Scientist: The site has a leucine in the middle of a helical face, an oily side chain flanked by glutamines, lysines and a histidine. It belongs to a DUF2524 family protein from Bacillus, possibly one domain of it.

The target sequence is: MSGFEKALEAVHQAEESVYHAQASTEIGDRQKSVLHLQIAKEKVHQAQKEVEGDVDAQHRLHQAVEHLRHLEEAQQALED

The starting antibody Fv is: VH: QVQLVQSGAELKKPGASVKLSCKASGYTFTKYNMSWVKQATGQGLEWIGEINTKRGITYYNEKFKGRATLTADKSTSTAYMELRSLRSEDSAVYFCARLLNNIILEIWGTGTTVTVSS VL: DIQMTQSPSSLSASVGDRVTITCKASDHIDEFLAWYQQKPGQAPRLLISGAILLDTGVPSRFSGSGTGKDYTLTISSLQPEDFATYYCQQSDNKPYTFGGGTKVEIK

Modelled complex:
């Protein structure tokens, strides 16, 4: 699996984790969503370095960055 | 500066109890759970349990449940671990560790050596 | 409980060598894996969390990788201060469990 594909998979996992935490009363689920978001951010960052010169991949990773930003806002609302 | 300073070495006989302390400084004590880890001489690390320092809620490794008791004193920023019915296999170094995001053992204490001998 | 099998138990290496340590979980741990360094007479020090996330102040020669059950700590160019024992730990399920350790010694 390429770094690009691993990054998109990690974003999906982070999304699932945040949505699960929104529906859960378990504090542990909220804590895991923080770590999943951090992992996804790192994998997207590494993938961006690997796809320089690939306009389509760069566009999709930029969309992933914006998606992660929204997920972080949603996750932070759980801490309030 | 974050520090976890643990109490001094203990020499105990089998069947006795020991209560170890872990004094926190440099941060707001009640914002982070505290975990306890055992390291027997020449052996690896074993998680004992953790305490929510604000609410006093505890979670134990089943292996230690019934013998270990975790408490916290908010007024002195000190966490405690009591281990009862000591046996020779309880001889170890015991560490406290502050949890980041309640799942990462980020900051470790200085360690307390407990020796149980007949 | 999730068993963590760490290998090798010890290794000998020279300054400048690339060192690789592996950790296998008995069940999937969803990348909730940490790596610690411990020197004699000291408490463990966190190096990596979330399998890949380098802790603040840890040199960039340390890196982590892996997914599912199989995880790796890599030291790209071993330095004199890196001779220590290394432990992995899963934090996906309580009780949290550690690997048996890898002692890295000077050759």
């Amino acid at each position: 699996m390429s770094g690009f594909e691993k990054a998109l998979e990690a974003v999906h996992q982070a999304e699932e984790s945040v949505y699960h935490a929104q529906a859960s009363t378990e504090i542990g689920d909220r804590q895991k969503s923080v770590l999943h978001l951090q992992i996804a951010k790192e994998k997207v960052h590494q993938a961006q370095k690997e796809v320089e010169g690939d306009v389509d991949a760069q566009h999709r990773l930029h969309q992933a960055v914006e998606h992660l930003r929204h997920l972080e806002e949603a996750q932070q609302a759980l801490e309030d | 500066q974050v520090q976890l300073v643990q109490s001094g070495a203990e020499l105990k006989k089998p069947g006795a109890s020991v209560k170890l302390s872990c004094k926190a400084s440099g941060y707001t004590f009640t914002k982070y759970n505290m975990s306890w880890v055992k390291q027997a001489t020449g052996q690896g690390l074993e998680w004992i349990g953790e305490i929510n320092t604000k609410r006093g809620i505890t979670y134990y490794n089943e292996k230690f449940k019934g013998r270990a008791t975790l408490t916290a004193d908010k007024s002195t920023s000190t966490a405690y671990m009591e281990l009862r019915s000591l046996r020779s296999e309880d001889s170890a170094v015991y560490f406290c560790a502050r949890l980041l995001n309640n799942i990462i053992l980020e900051i470790w204490g200085t360690g307390t050596t407990v020796t149980v001998s007949s | 409980d999730i068993q963590m099998t760490q290998s090798p138990s010890s290794l000998s290496a020279s300054v400048g060598d690339r060192v690789t340590i592996t950790c296998k979980a008995s069940d999937h741990i969803d990348e909730f894996l940490a790596w610690y360094q411990q020197k004699p007479g000291q408490a463990p020090r966190l190096l990596i969390s979330g399998a890949i996330l380098l802790d603040t102040g840890v040199p960039s020669r340390f890196s982590g990788s892996g997914t599912g059950k199989d995880y790796t700590l890599t030291i790209s160019s071993l330095q004199p201060e890196d001779f220590a024992t290394y432990y992995c730990q899963q934090s996906d399920n309580k009780p949290y469990t550690f690997g048996g350790g890898t002692k890295v010694e000077i050759k």

How do the two meet?

Colleague: Every structure and binding outcome here is a model's prediction, with no measurement behind it. Numbering runs sequentially along each chain, and antibody residues are labelled heavy or light.

That leucine is the target's L35, touched by heavy I103 and light F32. Heavy N102 rests on target Q31, while light I52 and L53 cover the area around target I39. Light E31 and D92 form salt bridges with target K43 and K32, respectively.

Scientist: The first round pairs heavy N101R in CDR-H3 with light F32P in CDR-L1. What happens?

Colleague: The pair is predicted to diminish binding sharply. Heavy N101 only grazes target Q31, V34 and Q38, but light F32 lies against K32, L35 and H36. The variant cannot be placed reliably. Proline may distort its loop, or arginine may crowd the helix.

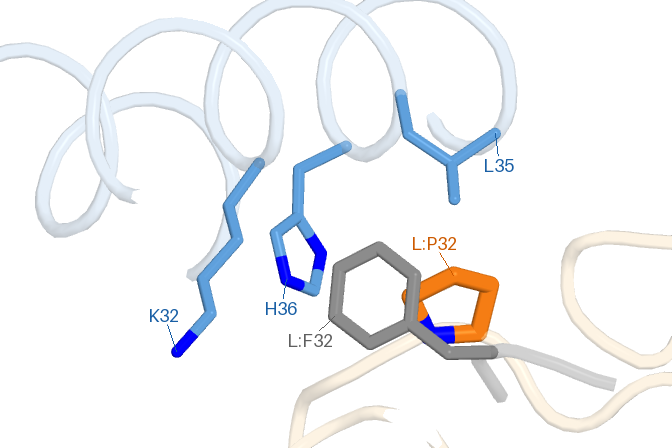
Light F32P by target K32, L35 and H36, with the old side chain gray, the new one orange and target residues blue. Only one of the repeated predictions is pictured each time, with dashes for its possible hydrogen bonds; a bond that most other predictions lack is treated as absent in the text.

Scientist: What about light L53T alone, in CDR-L2?

Colleague: That too is predicted to diminish binding greatly. The leucine covers target Q38, I39 and E42, and with threonine no dependable complex emerges. A shorter, more polar side chain probably covers I39 and its neighbors poorly.

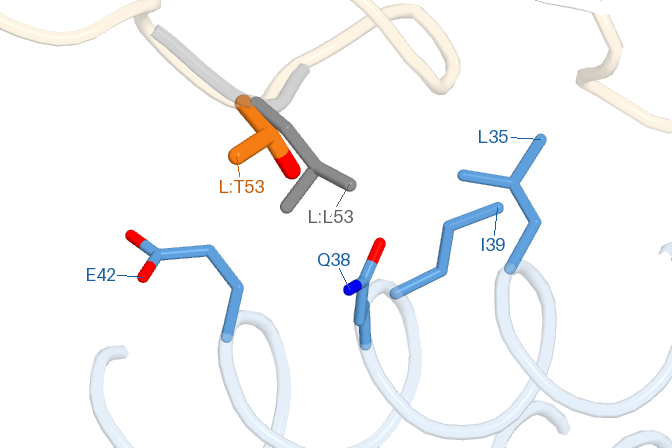
Light L53T, overlaid on the earlier design's pose, with target L35, Q38, I39 and E42.

Scientist: And heavy I103Q in CDR-H3 with light D92M in CDR-L3?

Colleague: Together they are predicted to diminish binding. Heavy Q103 gives up the isoleucine's contact with target L35 and just brushes Q31. Light M92 loses both the salt bridge and the backbone hydrogen bond to target K32. Either loss could matter.

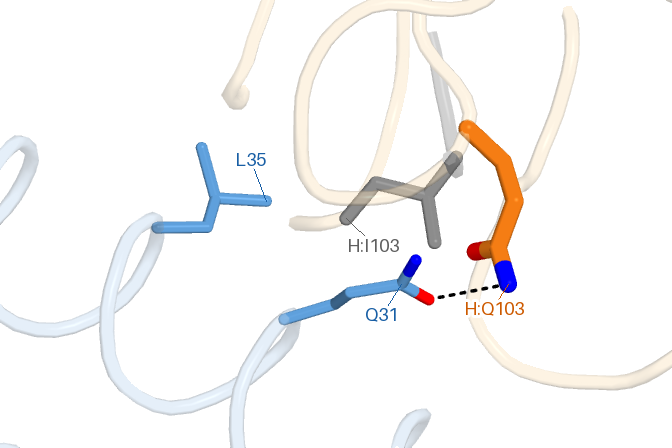
Heavy I103Q beside target Q31 and L35.

Scientist: How does heavy N102F in CDR-H3 fare with light D30G in CDR-L1?

Colleague: Predicted binding is much diminished. Heavy N102 sits on target Q31, light D30 skims Q13 and H36, and the variant's position is uncertain. The ring may be too bulky, or glycine may loosen the light loop.

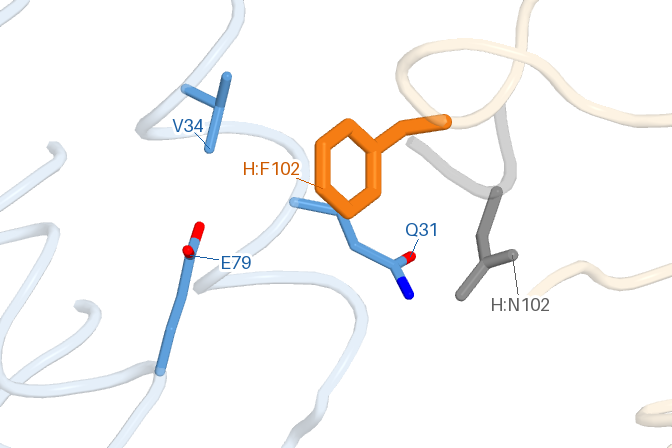
Heavy N102F, overlaid on the earlier design's pose, with target Q31, V34 and E79.

Scientist: Suppose heavy I103Q comes with light G50S, in CDR-L2.

Colleague: The model predicts severely diminished binding, with no trustworthy arrangement of the complex. Glutamine again replaces a hydrophobic partner of target L35. Light G50 lies just within reach of target L35 and I39, where even serine might be cramped. The starting antibody remains the working design.

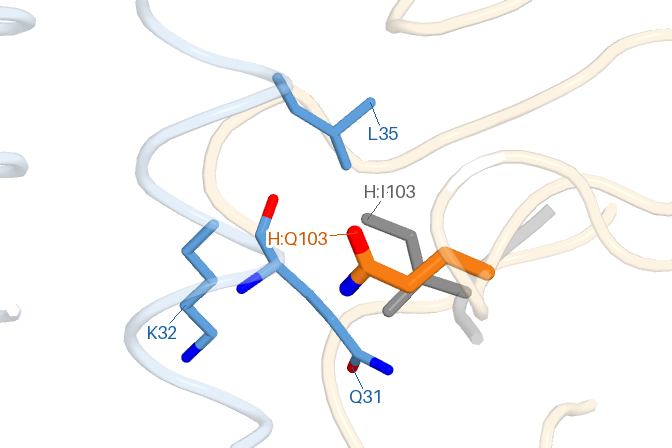
Heavy I103Q with target Q31, K32 and L35.

Scientist: What do light L53I and light D92Y do?

Colleague: They are predicted to boost binding, and both enter the working design. Light I53 covers the same target Q38, I39 and E42. Light Y92 keeps the backbone hydrogen bond to target K32 and trades the salt bridge for packing, plausibly along the lysine's hydrocarbon stem.

Nearby, light D30 settles against target H36, and light F32 gains target I39 as light I52 loses it. Neither change can take the credit alone.

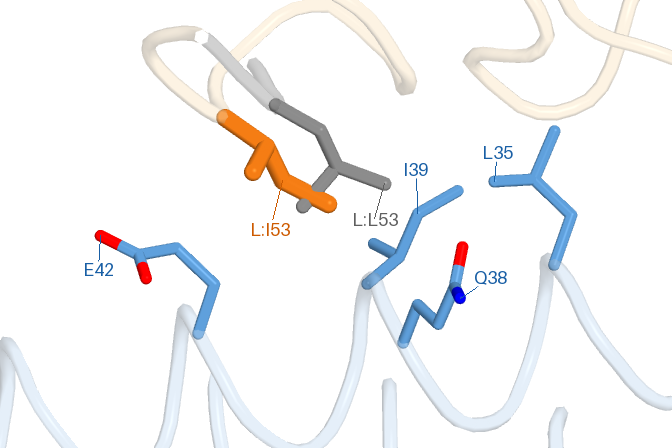
Light L53I among target L35, Q38, I39 and E42.

Scientist: And heavy N102G by itself?

Colleague: This change is predicted to boost binding, so it joins the working design. The asparagine leans on target Q31, whereas glycine hardly reaches it. The contacts don't explain the gain, though glycine may let CDR-H3 bend more comfortably.

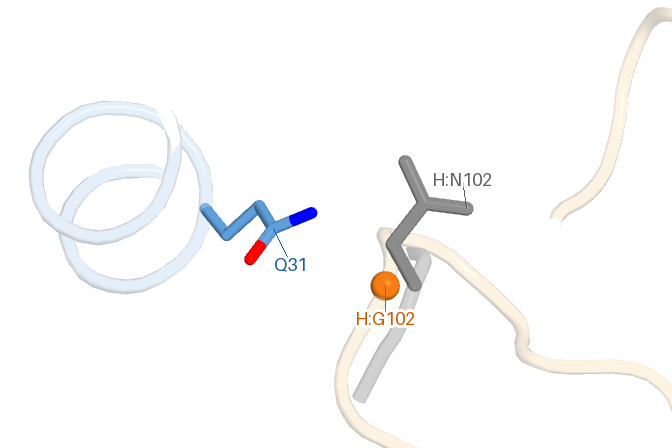
Heavy N102G next to target Q31.

Scientist: What comes of heavy N101D with light S91I, in CDR-L3?

Colleague: Predicted binding is essentially unchanged, and neither is kept. Heavy D101 retains the asparagine's contact with target V34 and adds a hydrogen bond to Q38. Light I91 presses on target L35, which serine only skims. The cost of partly burying a charge might offset those additions.

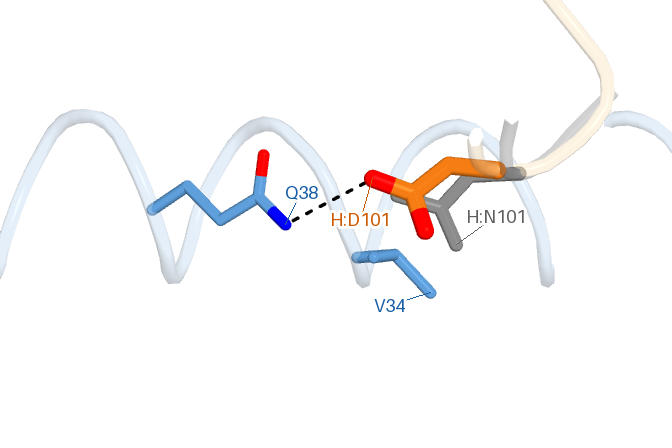
Heavy N101D near target V34 and Q38.

Scientist: How about heavy G102D and light G50L?

Colleague: They are predicted to diminish binding heavily, leaving the antibody without a credible placement. Both glycines lie at the edge of contact, the heavy one by target Q31 and the light one by L35 and I39. Either new side chain could crowd the helix or strain its loop.

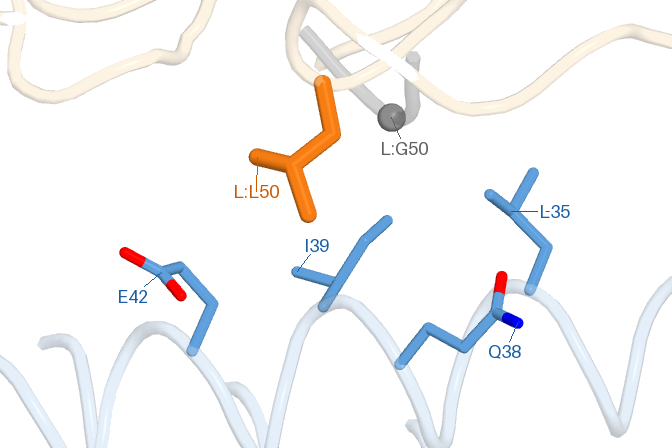
Light G50L with target L35, Q38, I39 and E42.

Scientist: What if light E31D, in CDR-L1, accompanies light Y92P?

Colleague: Binding is predicted to diminish a great deal. The shorter acid still pairs with target K43. Light P92 still touches target K32, but the backbone hydrogen bond disappears, as does one from light N93 to that lysine. Light D30 also leaves target H36. Proline reshaping CDR-L3 seems the likelier cause, though it isn't isolated.

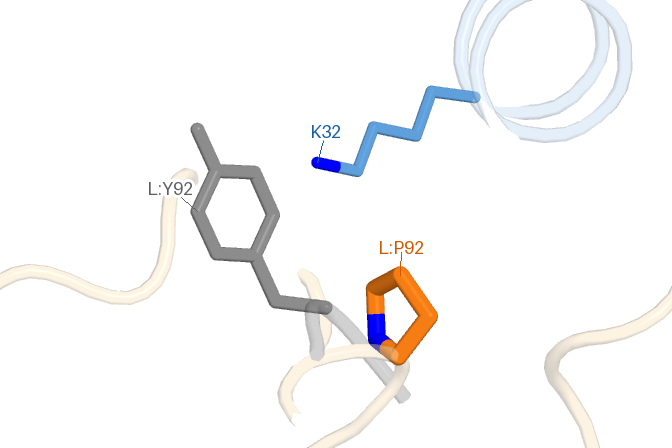
Light Y92P beside target K32.

Scientist: And heavy R55K, in CDR-H2, with light E31G?

Colleague: These are predicted to diminish binding steeply. Neither arginine nor lysine at heavy 55 makes lasting contact with the target. Light G31 forfeits the salt bridge to target K43 and merely grazes I39, so the missing charge pair is the natural suspect.

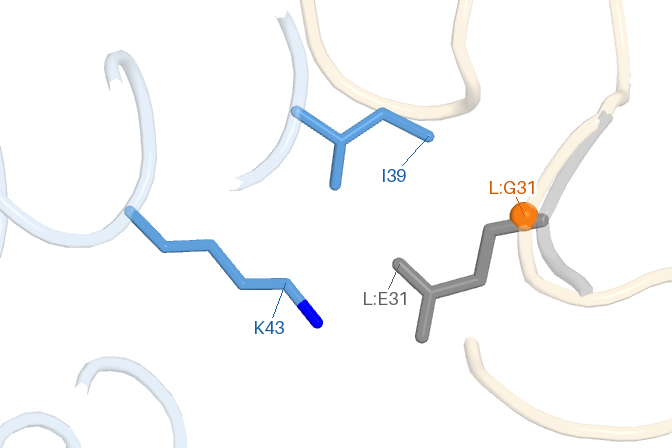
Light E31G with target I39 and K43.

Scientist: Where do heavy I103H and light Y92E lead?

Colleague: To greatly diminished binding, by prediction. Histidine keeps the isoleucine's contacts with target Q31 and L35, although it is more polar. Light E92 forms a salt bridge with target K32 at the expense of tyrosine's packing and backbone hydrogen bond. The light N93 bond to K32 and the light D30 contact with target H36 also go. Regaining a salt bridge apparently cannot make up for the rest.

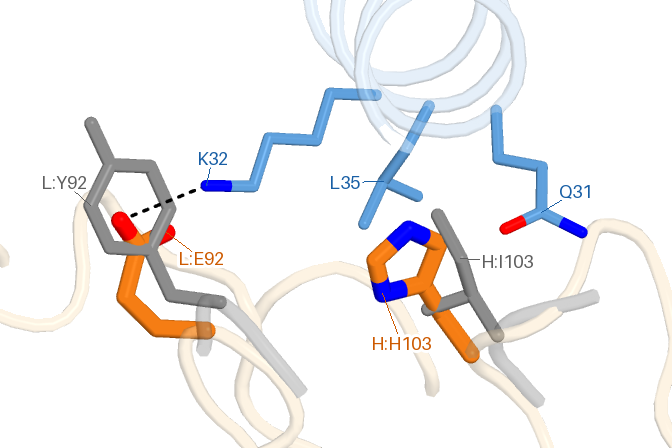
Heavy I103H and light Y92E with target Q31, K32 and L35.

Scientist: What does light F32Y do on its own?

Colleague: It is predicted to diminish binding drastically. Phenylalanine nestles among target K32, L35, H36 and I39, and with tyrosine the model finds no convincing fit. Only a hydroxyl is added, which suggests there is no room or hydrogen-bonding partner for it.

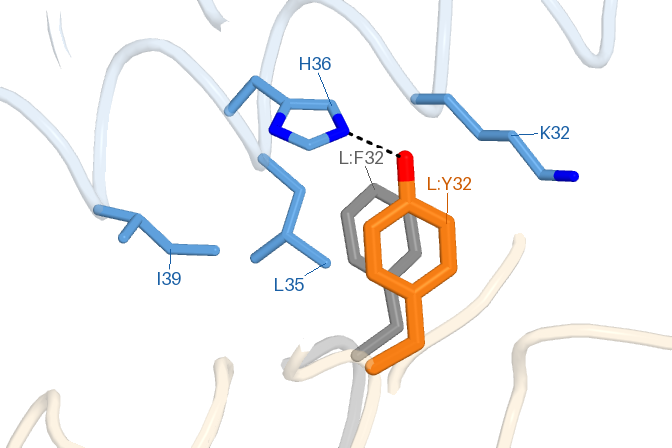
Light F32Y among target K32, L35, H36 and I39.

Scientist: And heavy I103L together with light F32V?

Colleague: The combination is predicted to boost binding and becomes the working design. Heavy L103 adds target K32 to the contacts with Q31 and L35, while light V32 keeps only L35 of the ring's partners.

Heavy N101 now lies against target Q31 and hydrogen-bonds to its backbone. Light D30 swaps packing on target H36 for a hydrogen bond from its own backbone, and light N93 loses its bond to target K32. The smaller valine may let the loops reseat, but leucine could equally be responsible.

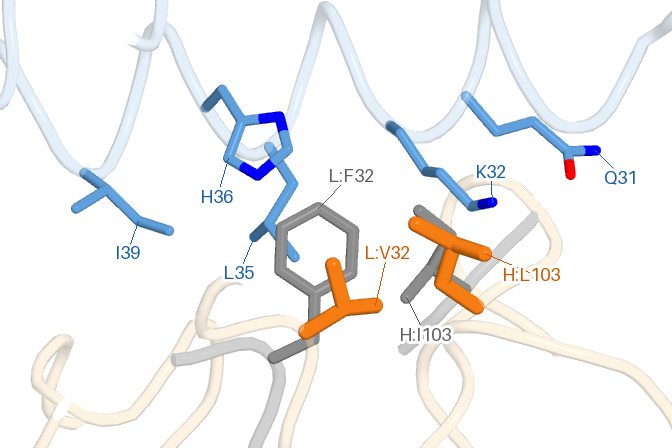
Light F32V and heavy I103L with target Q31, K32, L35, H36 and I39.

Scientist: What about heavy E106D, in CDR-H3, with light I53L?

Colleague: Binding is predicted to stay about level, so the working design stands. Neither acid at heavy 106 engages the target steadily. Leucine at light 53 keeps target Q38 and I39 and regains E42, which isoleucine has by now let go. Either hydrophobic shape seems to serve.

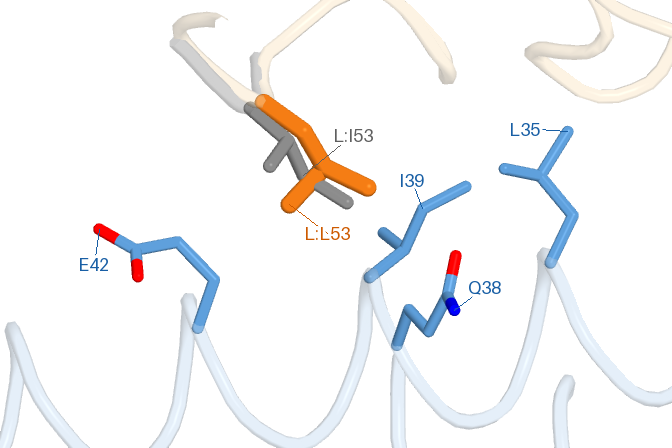
Light I53L with target L35, Q38, I39 and E42.

Scientist: How do light G50N and light Y92P turn out?

Colleague: A large drop in binding is predicted, and the complex cannot be modelled with confidence. Asparagine adds bulk where glycine skirts target L35 and I39. Proline replaces the tyrosine that holds target K32 through packing and a backbone hydrogen bond. Either could unseat the antibody.

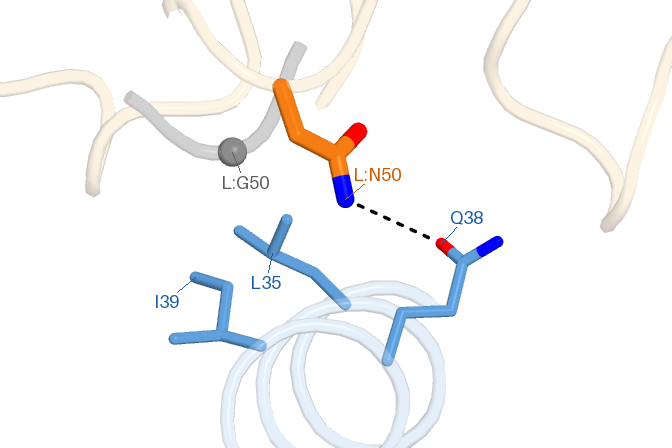
Light G50N near target L35, Q38 and I39.

Scientist: And heavy Y59S, in CDR-H2, with heavy L103F?

Colleague: They are predicted to diminish binding substantially. Serine loses the tyrosine's faint touch on target I27. Heavy F103 keeps target Q31 and K32 but exchanges L35 for G28, and heavy N101 loses both its packing and its hydrogen bond at Q31. The ring may be too large to sit where leucine does.

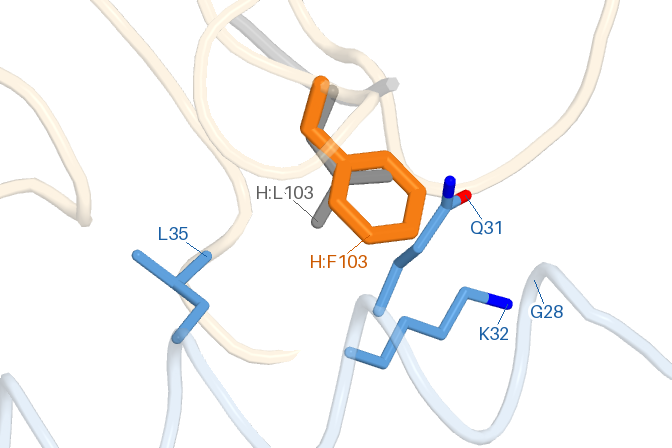
Heavy L103F with target G28, Q31, K32 and L35.

Scientist: Which design is best overall?

Colleague: The one carrying heavy N102G and I103L with light F32V, L53I and D92Y. It is predicted to bind far better than the start, through a confidently modelled interface.

Its sequence is: VH: QVQLVQSGAELKKPGASVKLSCKASGYTFTKYNMSWVKQATGQGLEWIGEINTKRGITYYNEKFKGRATLTADKSTSTAYMELRSLRSEDSAVYFCARLLNGLILEIWGTGTTVTVSS VL: DIQMTQSPSSLSASVGDRVTITCKASDHIDEVLAWYQQKPGQAPRLLISGAIILDTGVPSRFSGSGTGKDYTLTISSLQPEDFATYYCQQSYNKPYTFGGGTKVEIK

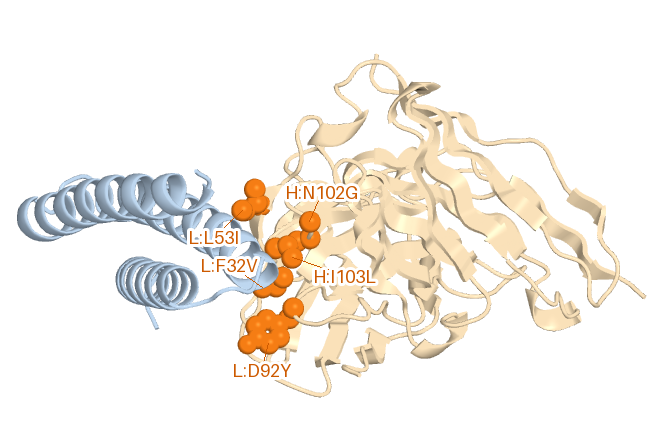
The whole final complex, with the target pale blue, the binder pale orange and side chains that differ from the start as orange spheres.

Scientist: So what does this target want from a binder?

Colleague: The predictions favor aliphatic side chains along its hydrophobic stripe: leucine at heavy 103 and valine at light 32 on target L35, with light I52 and isoleucine or leucine at light 53 on target I39.

Around that stripe, they favor an acid at light 31 for target K43, and tyrosine at light 92 with its backbone hydrogen bond to target K32. Heavy N101 and light D30 supply hydrogen bonds to target Q31 and H36. Glycine is preferred at heavy 102 and looks safest at light 50.

The clearest things to avoid are threonine at light 53 and tyrosine at light 32, each predicted to diminish binding on its own. Proline at light 32 or 92, polar or aromatic residues at heavy 103, any side chain at light 50 and loss of the light 31 acid also look unfavorable, though that evidence comes only from paired changes.